The starting design is a 77-residue minibinder that rests two of its helices against the alpha subunit of L(+)-tartrate dehydratase. Every structure and binding outcome here is computed, and none has been measured.

The target sequence: MMSESNKQQAVNKLTEIVANFTAMISTRMPDDVVDKLKQLKDAETSSMGKIIYHTMFDNMQKAIDLNRPACQDTGEIMFFVKVGSRFPLLGELQSILKQAVEEATVKAPLRHNAVEIFDEVNTGKNTGSGVPWVTWDIIPDNDDAEIEVYMAGGGCTLPGRSKVLMPSEGYEGVVKFVFENISTLAVNACPPVLVGVGIATSVETAAVLSRKAILRPIGSRHPNPKAAELELRLEEGLNRLGIGPQGLTGNSSVMGVHIESAARHPSTIGVAVSTGCWAHRRGTLLVHADLTFENLSHTRSAL

The starting binder: NEEDRIYKRSIKEIKSQMKYVRKQEGFTFSEFMEFLSDLRRFRRTARFLPEEKREEVEKLIEELFLVVVERYKAGNR

Modelled complex:
């Protein structure tokens, strides 16, 4: 067991690491997002779409050059954490993440996006009651912490929907639900969007999975071949809608479609959709027991 | 009727925006994105117009887009 002085030093160090990482993801898009946007830009044939993609890349480059957020809506920060049961700071990690968000808010700087419900008071810190939200997976017999950081913008949150389908509606019901939501609401999320689909028993379990789905590297496939085929079918079909960058018509509507799933009750098909906008501010940080760390999402310095 | 009202309002608003944008020395990226949001609104409304009127409005939307891009580039060299 570490001494209190050594533990406090470790807490301070990890807080700074996460705060710096959180501030960085507001400035730089992850490698997979940049790669996908280049692919979509190169494939775009509409005159307006080509100009929009060029402007997006110009802005991303300026954000890097000036070390400032790429978008004024820096979003509400949330975490998905896979933490080993033997990670030394397991007990401190939730408060570390909260403090890191407050430090990143000043450092980047980040826009203030935490408003207390009912009182309608902006906290000025991007933290508040139950915020930052953290989803935890505990990994037995493991010493590491894998911290995924996501900045949820208001516009990309608005298309989020969840419902429970009857089993007779089947996977065609899932497809219909996804298409209806994306075809009507994706323009609010600043296309091209990343689409996360959750499939489970209930509104709440599907919703969590839909958020986990947008944290996967773009283009990764579900390990079940039937789900992977459905991801591809949805991606191809949604791109045929021709929503285009910023909803102004073009060859692409989505950056990808990812499905996350859990076993379900036989009487229900819970389905949810979440979206991430083109400025998909996600990062993945691997922290070891000795507090060395690896940036798994942003390994390149140039666009 | 309602189609004529929507059509005339759309034309007036787009032309007004175009005059406003032409007077600006430049924009931030955030302001550029706000103009694109206005273009989406104009296009969404235009979907309810007969083809001839819709095509006219969409041509003005594209013209406004090009003016916005020109002013954005001028302010961000």
């Amino acid at each position: 067991m570490m001494s209190e002085s050594n533990k406090q030093q470790a807490v301070n160090k990890l807080t700074e690491i996460v705060a710096n990482f959180t501030a960085m993801i507001s400035t730089r898009m992850p490698d997979d997002v940049v790669d996908k946007l280049k692919q979509l830009k190169d494939a775009e044939t509409s005159s307006m779409g080509k100009i929009i993609y060029h402007t997006m890349f110009d802005n991303m480059q300026k954000a890097i050059d000036l070390n400032r957020p790429a978008c004024q809506d820096t979003g509400e920060i949330m975490f998905f954490v896979k933490v080993g049961s033997r990670f030394p700071l397991l007990g401190e990690l939730q408060s570390i993440l909260k403090q890191a968000v407050e430090e990143a808010t000043v450092k980047a700087p980040l826009r203030h996006n935490a408003v207390e419900i009912f009182d309608e008071v902006n906290t000025g810190k991007n933290t508040g009651s139950g915020v930052p939200w953290v989803t935890w997976d505990i990994i037995p017999d493991n010493d590491d912490a894998e911290i995924e950081v996501y900045m949820a913008g208001g516009g990309c949150t608005l298309p989020g929907r969840s419902k429970v389908l009857m089993p007779s509606e089947g996977y065609e019901g899932v497809v219909k639900f996804v298409f209806e939501n994306i075809s009507t609401l994706a323009v609010n999320a600043c296309p091209p969007v990343l689409v996360g689909v959750g499939i489970a028993t209930s509104v709440e379990t599907a919703a969590v999975l839909s958020r986990k789905a947008i944290l996967r590297p773009i283009g990764s496939r579900h390990p079940n071949p039937k789900a992977a085929e459905l991801e591809l079918r949805l991606e191809e079909g949604l791109n045929r809608l021709g929503i285009g960058p910023q909803g102004l018509t073009g060859n692409s509507s989505v950056m990808g479609v990812h499905i996350e799933s859990a076993a379900r009750h036989p009487s229900t098909i819970g389905v949810a959709v979440s979206t991430g906008c083109w400025a998909h501010r996600r990062g993945t940080l691997l922290v070891h027991a000795d507090l060395t760390f690896e940036n798994l999402s942003h390994t390149r310095s140039a666009l | 009727n309602e189609e004529d009202r929507i059509y005339k309002r759309s034309i007036k608003e787009i032309k007004s925006q175009m005059k406003y944008v032409r007077k600006q020395e430049g924009f931030t990226f955030s302001e550029f994105m706000e103009f694109l949001s206005d273009l989406r609104r104009f296009r969404r409304t235009a979907r309810f117009l007969p083809e001839e009127k819709r095509e006219e409005v969409e041509k003005l939307i594209e013209e406004l887009f090009l003016v916005v891009v020109e002013r954005y580039k001028a302010g961000n060299r």

The binder's second helix makes most of the contacts. Its F29 and F32 lie against the target helix carrying T55, S30 hydrogen-bonds to target Q72, and M33, L36, L39, R40 and R43 follow a target loop running from Q246 to T249. From the third helix, F65, V69 and Y72 cover target M48, I51, I52 and T55, while the backbone of N76 hydrogen-bonds to target K62.

We begin with L36Y+R40H. Binder L36 touches target I52, Q246 and L248, while R40 lies along the loop and hydrogen-bonds to the backbone of Q246. The pair is predicted to be a large step back from the starting design, with no reliable bound arrangement. Tyrosine may crowd the space, or histidine may fall short of the loop, but this round cannot separate the two.

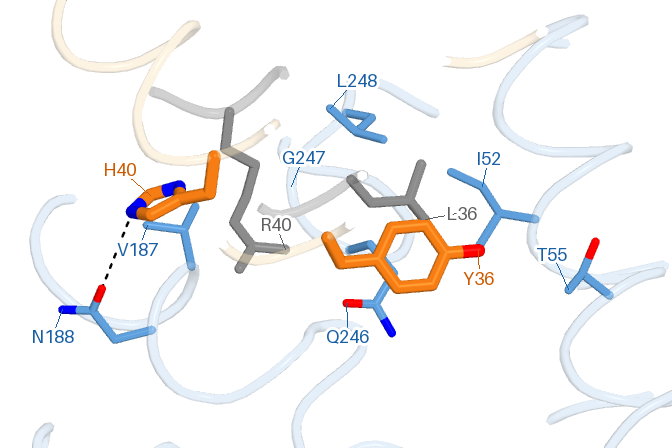
L36Y+R40H near target I52, Q246, G247 and L248, with old side chains in gray, new ones in orange and target residues in blue. Here and below, any dashes link polar atoms that lie close in one sampled model; the text goes by what most predictions agree on, which may be fewer bonds.

Round two tries R40Y+F65Y, replacing the same arginine along with the phenylalanine that sits on target M48, I51 and I52. This binder is predicted to bind far more weakly than the starting design, and it finds no convincing placement. Losing arginine's flexible reach could be responsible, as could pushing a hydroxyl into a greasy patch.

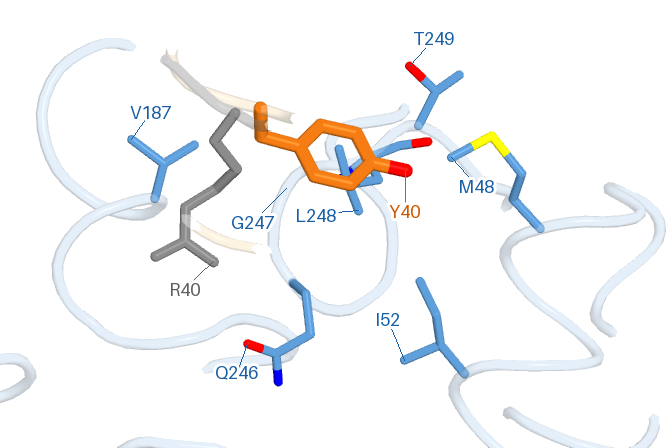
R40Y laid onto the earlier design's pose, near target V187, Q246, G247 and L248.

Next comes F65G alone, at the position covering target M48, I51 and I52. Predicted binding suffers badly, and the model cannot settle on a pose. This time the loss belongs to one position. Glycine strips away the hydrophobic contact and also tends to loosen a helix, so both interface and fold may pay.

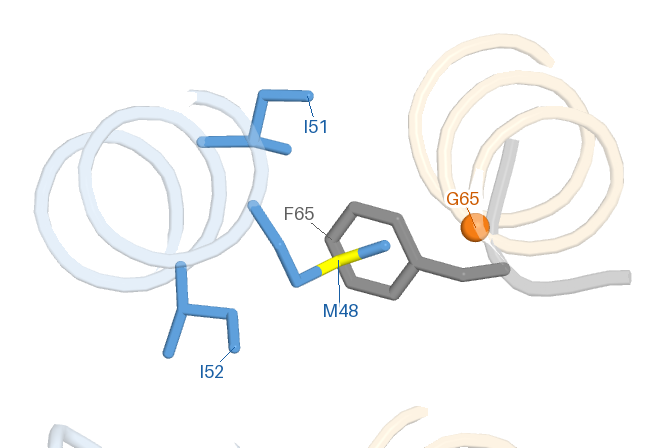
F65G beside target M48, I51 and I52.

Round four is F29D+F65E. Binder F29 rests on target T55, M56, N59 and W278, and F65 on the same hydrophobic patch as before. Modelling suggests much poorer binding, with no dependable complex. Burying a carboxylate without a partner is costly, which could apply at either site.

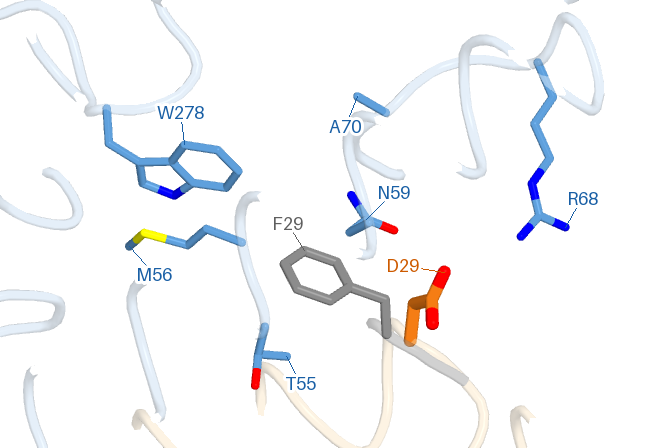
F29D laid onto the earlier design's pose, near target T55, M56, N59 and W278.

R44F changes a second-helix arginine that makes no consistent contact with the target. The prediction is an improvement on the starting design. The new ring settles against target T184 and V187, probably adding hydrophobic contact where the arginine offered little.

Its neighbours shift too. Binder R40 gains a hydrogen bond to the backbone of target A189, and R43 trades the backbone of L248 for that of G247, while L36 slips off I52. R44F is carried forward as the best design so far.

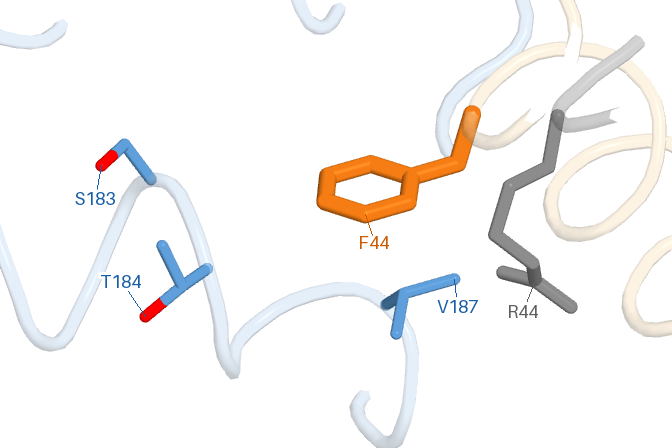
R44F beside target S183, T184 and V187.

On that background comes R40H+F65Y. Binder R40 now hydrogen-bonds to the backbones of target V187, A189 and Q246, and F65 touches L248 as well as its original patch. This variant is expected to bind far more weakly than the best design so far, and no trustworthy pose emerges. Histidine is unlikely to span arginine's network, although the tyrosine's hydroxyl is again a suspect.

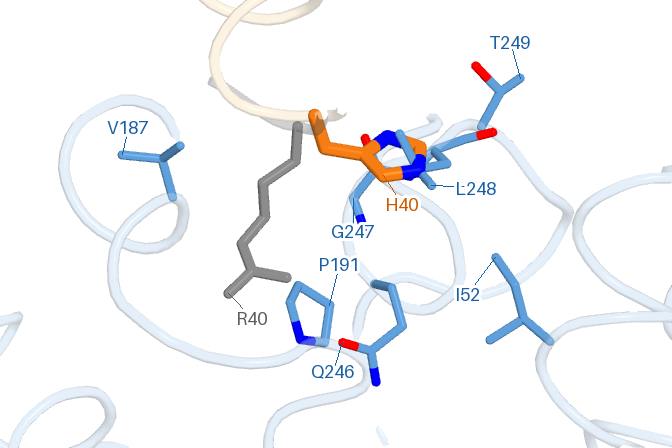
R40H laid onto the earlier design's pose, near target V187, P191, Q246 and G247.

Round seven tests M33E+L66Y. Binder M33 leans on target Q246, and L66 only grazes I51. Here predicted binding improves. E33 hydrogen-bonds to target Q246 and W278, whose amide and indole groups are natural donors for a carboxylate, while Y66 spreads over M48 and I51. Either could supply the gain, since neither is tested alone. Both join R44F in the best design so far.

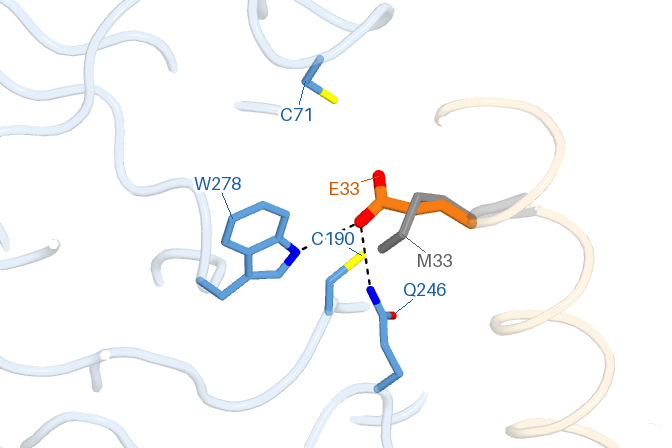
M33E beside target Q246 and W278.

R40L+R41L swaps two adjacent arginines. R40 holds its hydrogen bonds to target V187, A189 and Q246, whereas R41 just brushes V187 and N188. The calculation suggests much poorer binding. L40 still touches target V187 and G247 but makes none of those bonds, L41 has no lasting contact, and binder R43 loses its bond to G247. The missing R40 network is the likeliest cause, as a leucine side chain has nothing to offer backbone carbonyls.

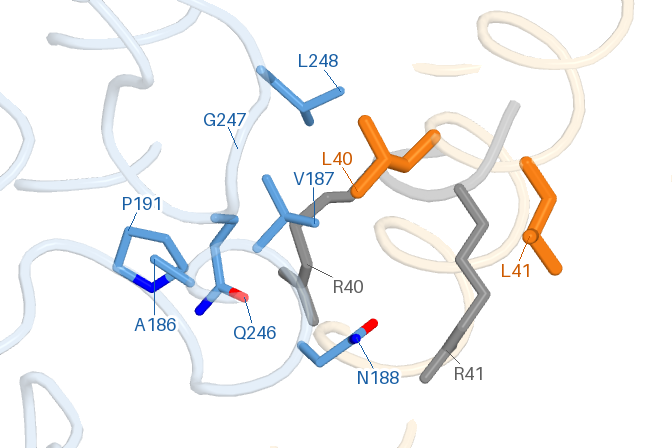
R40L+R41L near target V187, N188, Q246 and G247.

Next is L36N, at a leucine that now touches only target Q246. The result is a predicted step back from the best design so far. Asparagine keeps that contact and adds L248, so the contacts alone do not explain the loss. Perhaps its amide is sheltered from water without finding a hydrogen bond, or it supports the helix less well than leucine.

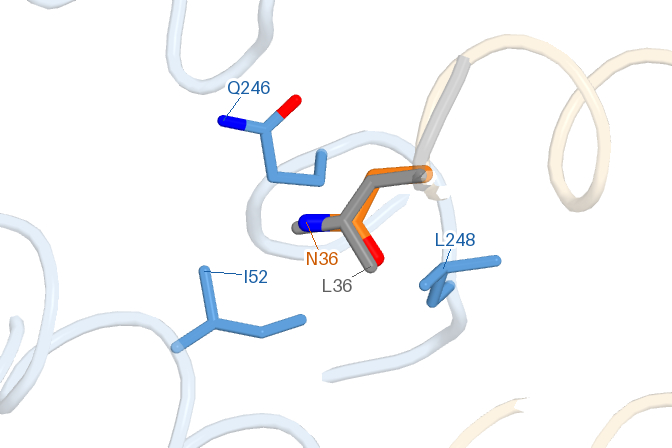
L36N near target I52, Q246 and L248.

Round ten brings F29L+R41K. Binder F29 spans target T55, N59 and W278, and R41 sits at the fringe near V187 and N188. This binder is predicted to bind more weakly than the best design so far. L29 reaches only N59, and binder E33 loses its hydrogen bonds to Q246 and W278. K41 touches target V187 and R43 gains backbone bonds to G242 and I243, apparently without making up the difference. The ring at 29 may help organize the corner around W278, though the lysine's share is unknown.

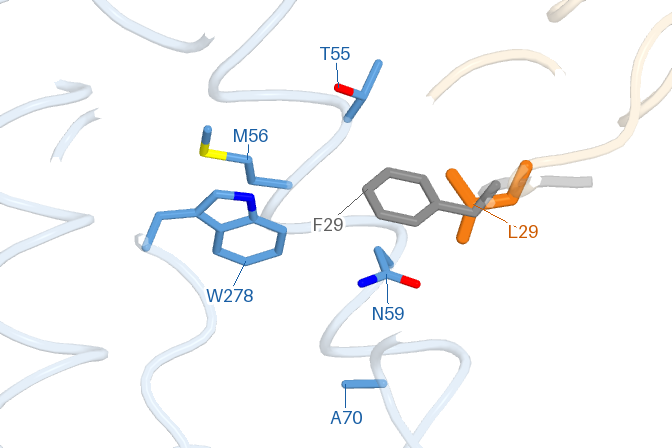
F29L near target T55, N59 and W278.

F65V+Y66L alters neighbours on the third helix. F65 covers target M48, I51, I52 and L248, and Y66 covers M48 and I51. Predicted binding suffers. V65 retains only M48 and L66 only I51, and contacts shift elsewhere, with binder S30 letting go of target Q72 and Y72 picking up hydrogen bonds to D58 and N59. Both replacements are hydrophobic, so the likely shortfall is in size and shape.

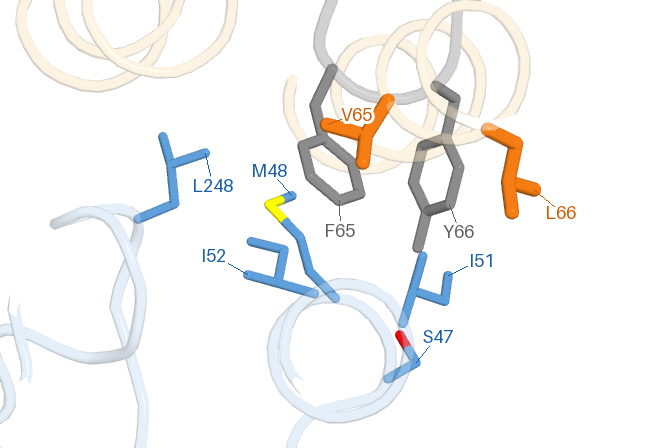
F65V+Y66L beside target M48, I51, I52 and L248.

Round twelve is L36S+R43D. Binder L36 touches target Q246, while R43 lies over L248 and hydrogen-bonds to T249 and the backbone of G247. Modelling points to far poorer binding. S36 still meets Q246, but D43 hardly reaches the loop, and binder F44 and Y66 each lose part of their footing. A short acid is probably a poor stand-in for a long hydrogen-bond donor, and serine may add to the cost, as asparagine's result at 36 suggests.

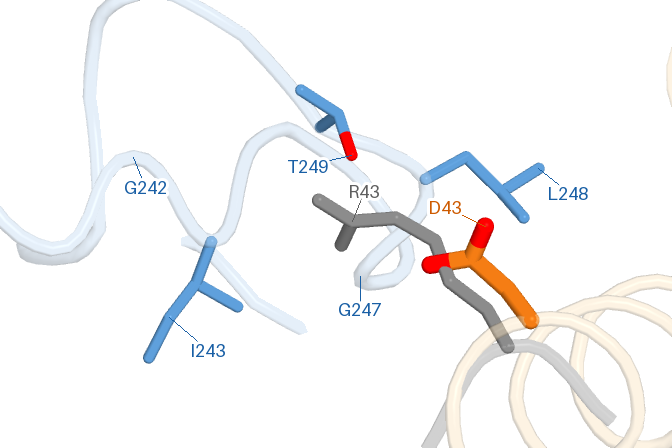
R43D near target G247, L248 and T249.

Then comes F44Y+Y72S, where F44 rests on target T184 and V187, and Y72 on target T55. The prediction is a large regression from the best design so far. Y44 keeps V187 but loses T184, and S72 makes no regular contact at all. Both ends of the interface give up packing, and either could account for the drop.

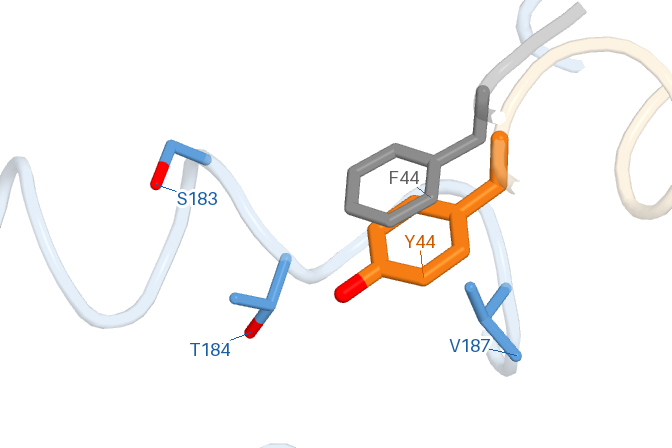
F44Y beside target S183, T184 and V187.

L39M+R43K returns to the loop, where binder L39 touches target L248 and R43 engages G247, L248 and T249. This variant is expected to bind about as strongly as the best design so far. M39 keeps the L248 contact, and K43 keeps the hydrogen bond to T249 while dropping arginine's other contacts. Similar chemistry seems to be enough at these positions. With no clear gain, the pair is not kept.

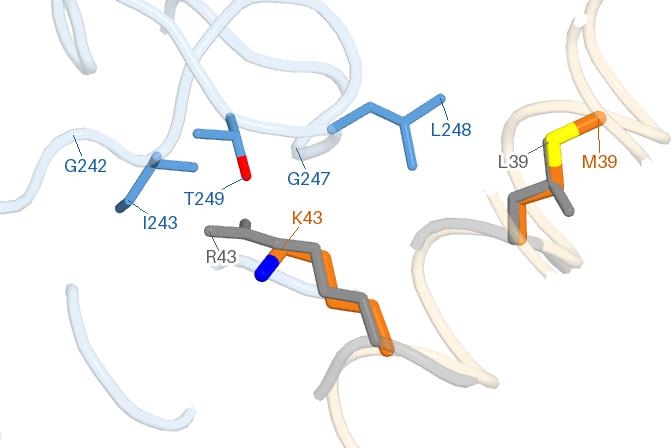
L39M+R43K near target G247, L248 and T249.

N76A changes a residue near the binder's C-terminus that now only skims target K62. Predicted binding is essentially unaffected. Alanine skims K62 in the same way, suggesting that this side chain contributes little, and the mutation is not carried forward.

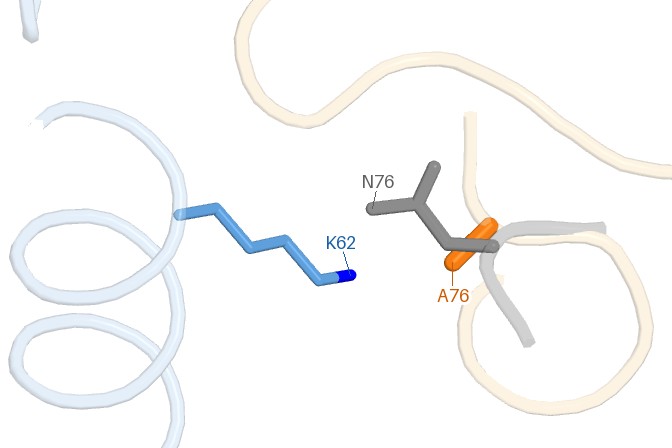
N76A beside target K62.

The best design overall is therefore the one from round seven, carrying M33E+R44F+L66Y. It is predicted to bind far better than the start, with a confidently modelled interface.

Its sequence: NEEDRIYKRSIKEIKSQMKYVRKQEGFTFSEFEEFLSDLRRFRFTARFLPEEKREEVEKLIEELFYVVVERYKAGNR

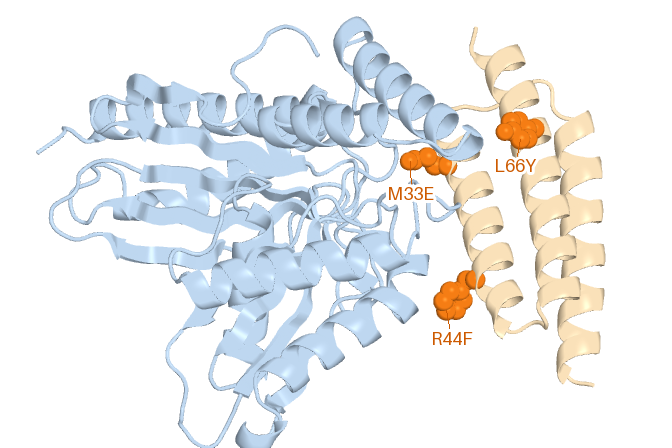
The whole final complex, with the target in pale blue, the binder in pale orange and the side chains that differ from the start as orange spheres.

For this target, the predictions favor broad hydrophobic contacts on either side of a hydrogen-bonded loop. The clearest single-mutation evidence supports phenylalanine at binder position 44 against target T184 and V187, phenylalanine at 65 on the M48, I51 and I52 patch, and leucine at 36. Paired mutations also favor keeping the rings of F29, Y66 and Y72 along the target helix that runs from M48 to N59.

At the loop, the predictions favor arginine at binder position 40, reaching the backbones of target V187, A189 and Q246. Every variant without it fares far worse, though each carries a second change. Glutamate at 33 suits target Q246 and W278, sharing its credit with Y66. There appears to be latitude for arginine or lysine at 43, leucine or methionine at 39, and asparagine or alanine at 76.

The models argue against shrinking the aromatic side chains, putting small polar residues at 36, or placing acids at 29, 43 or 65. Even swapping phenylalanine for tyrosine at 44 or 65 deserves caution, since it appears only in pairs with much weaker predicted binding.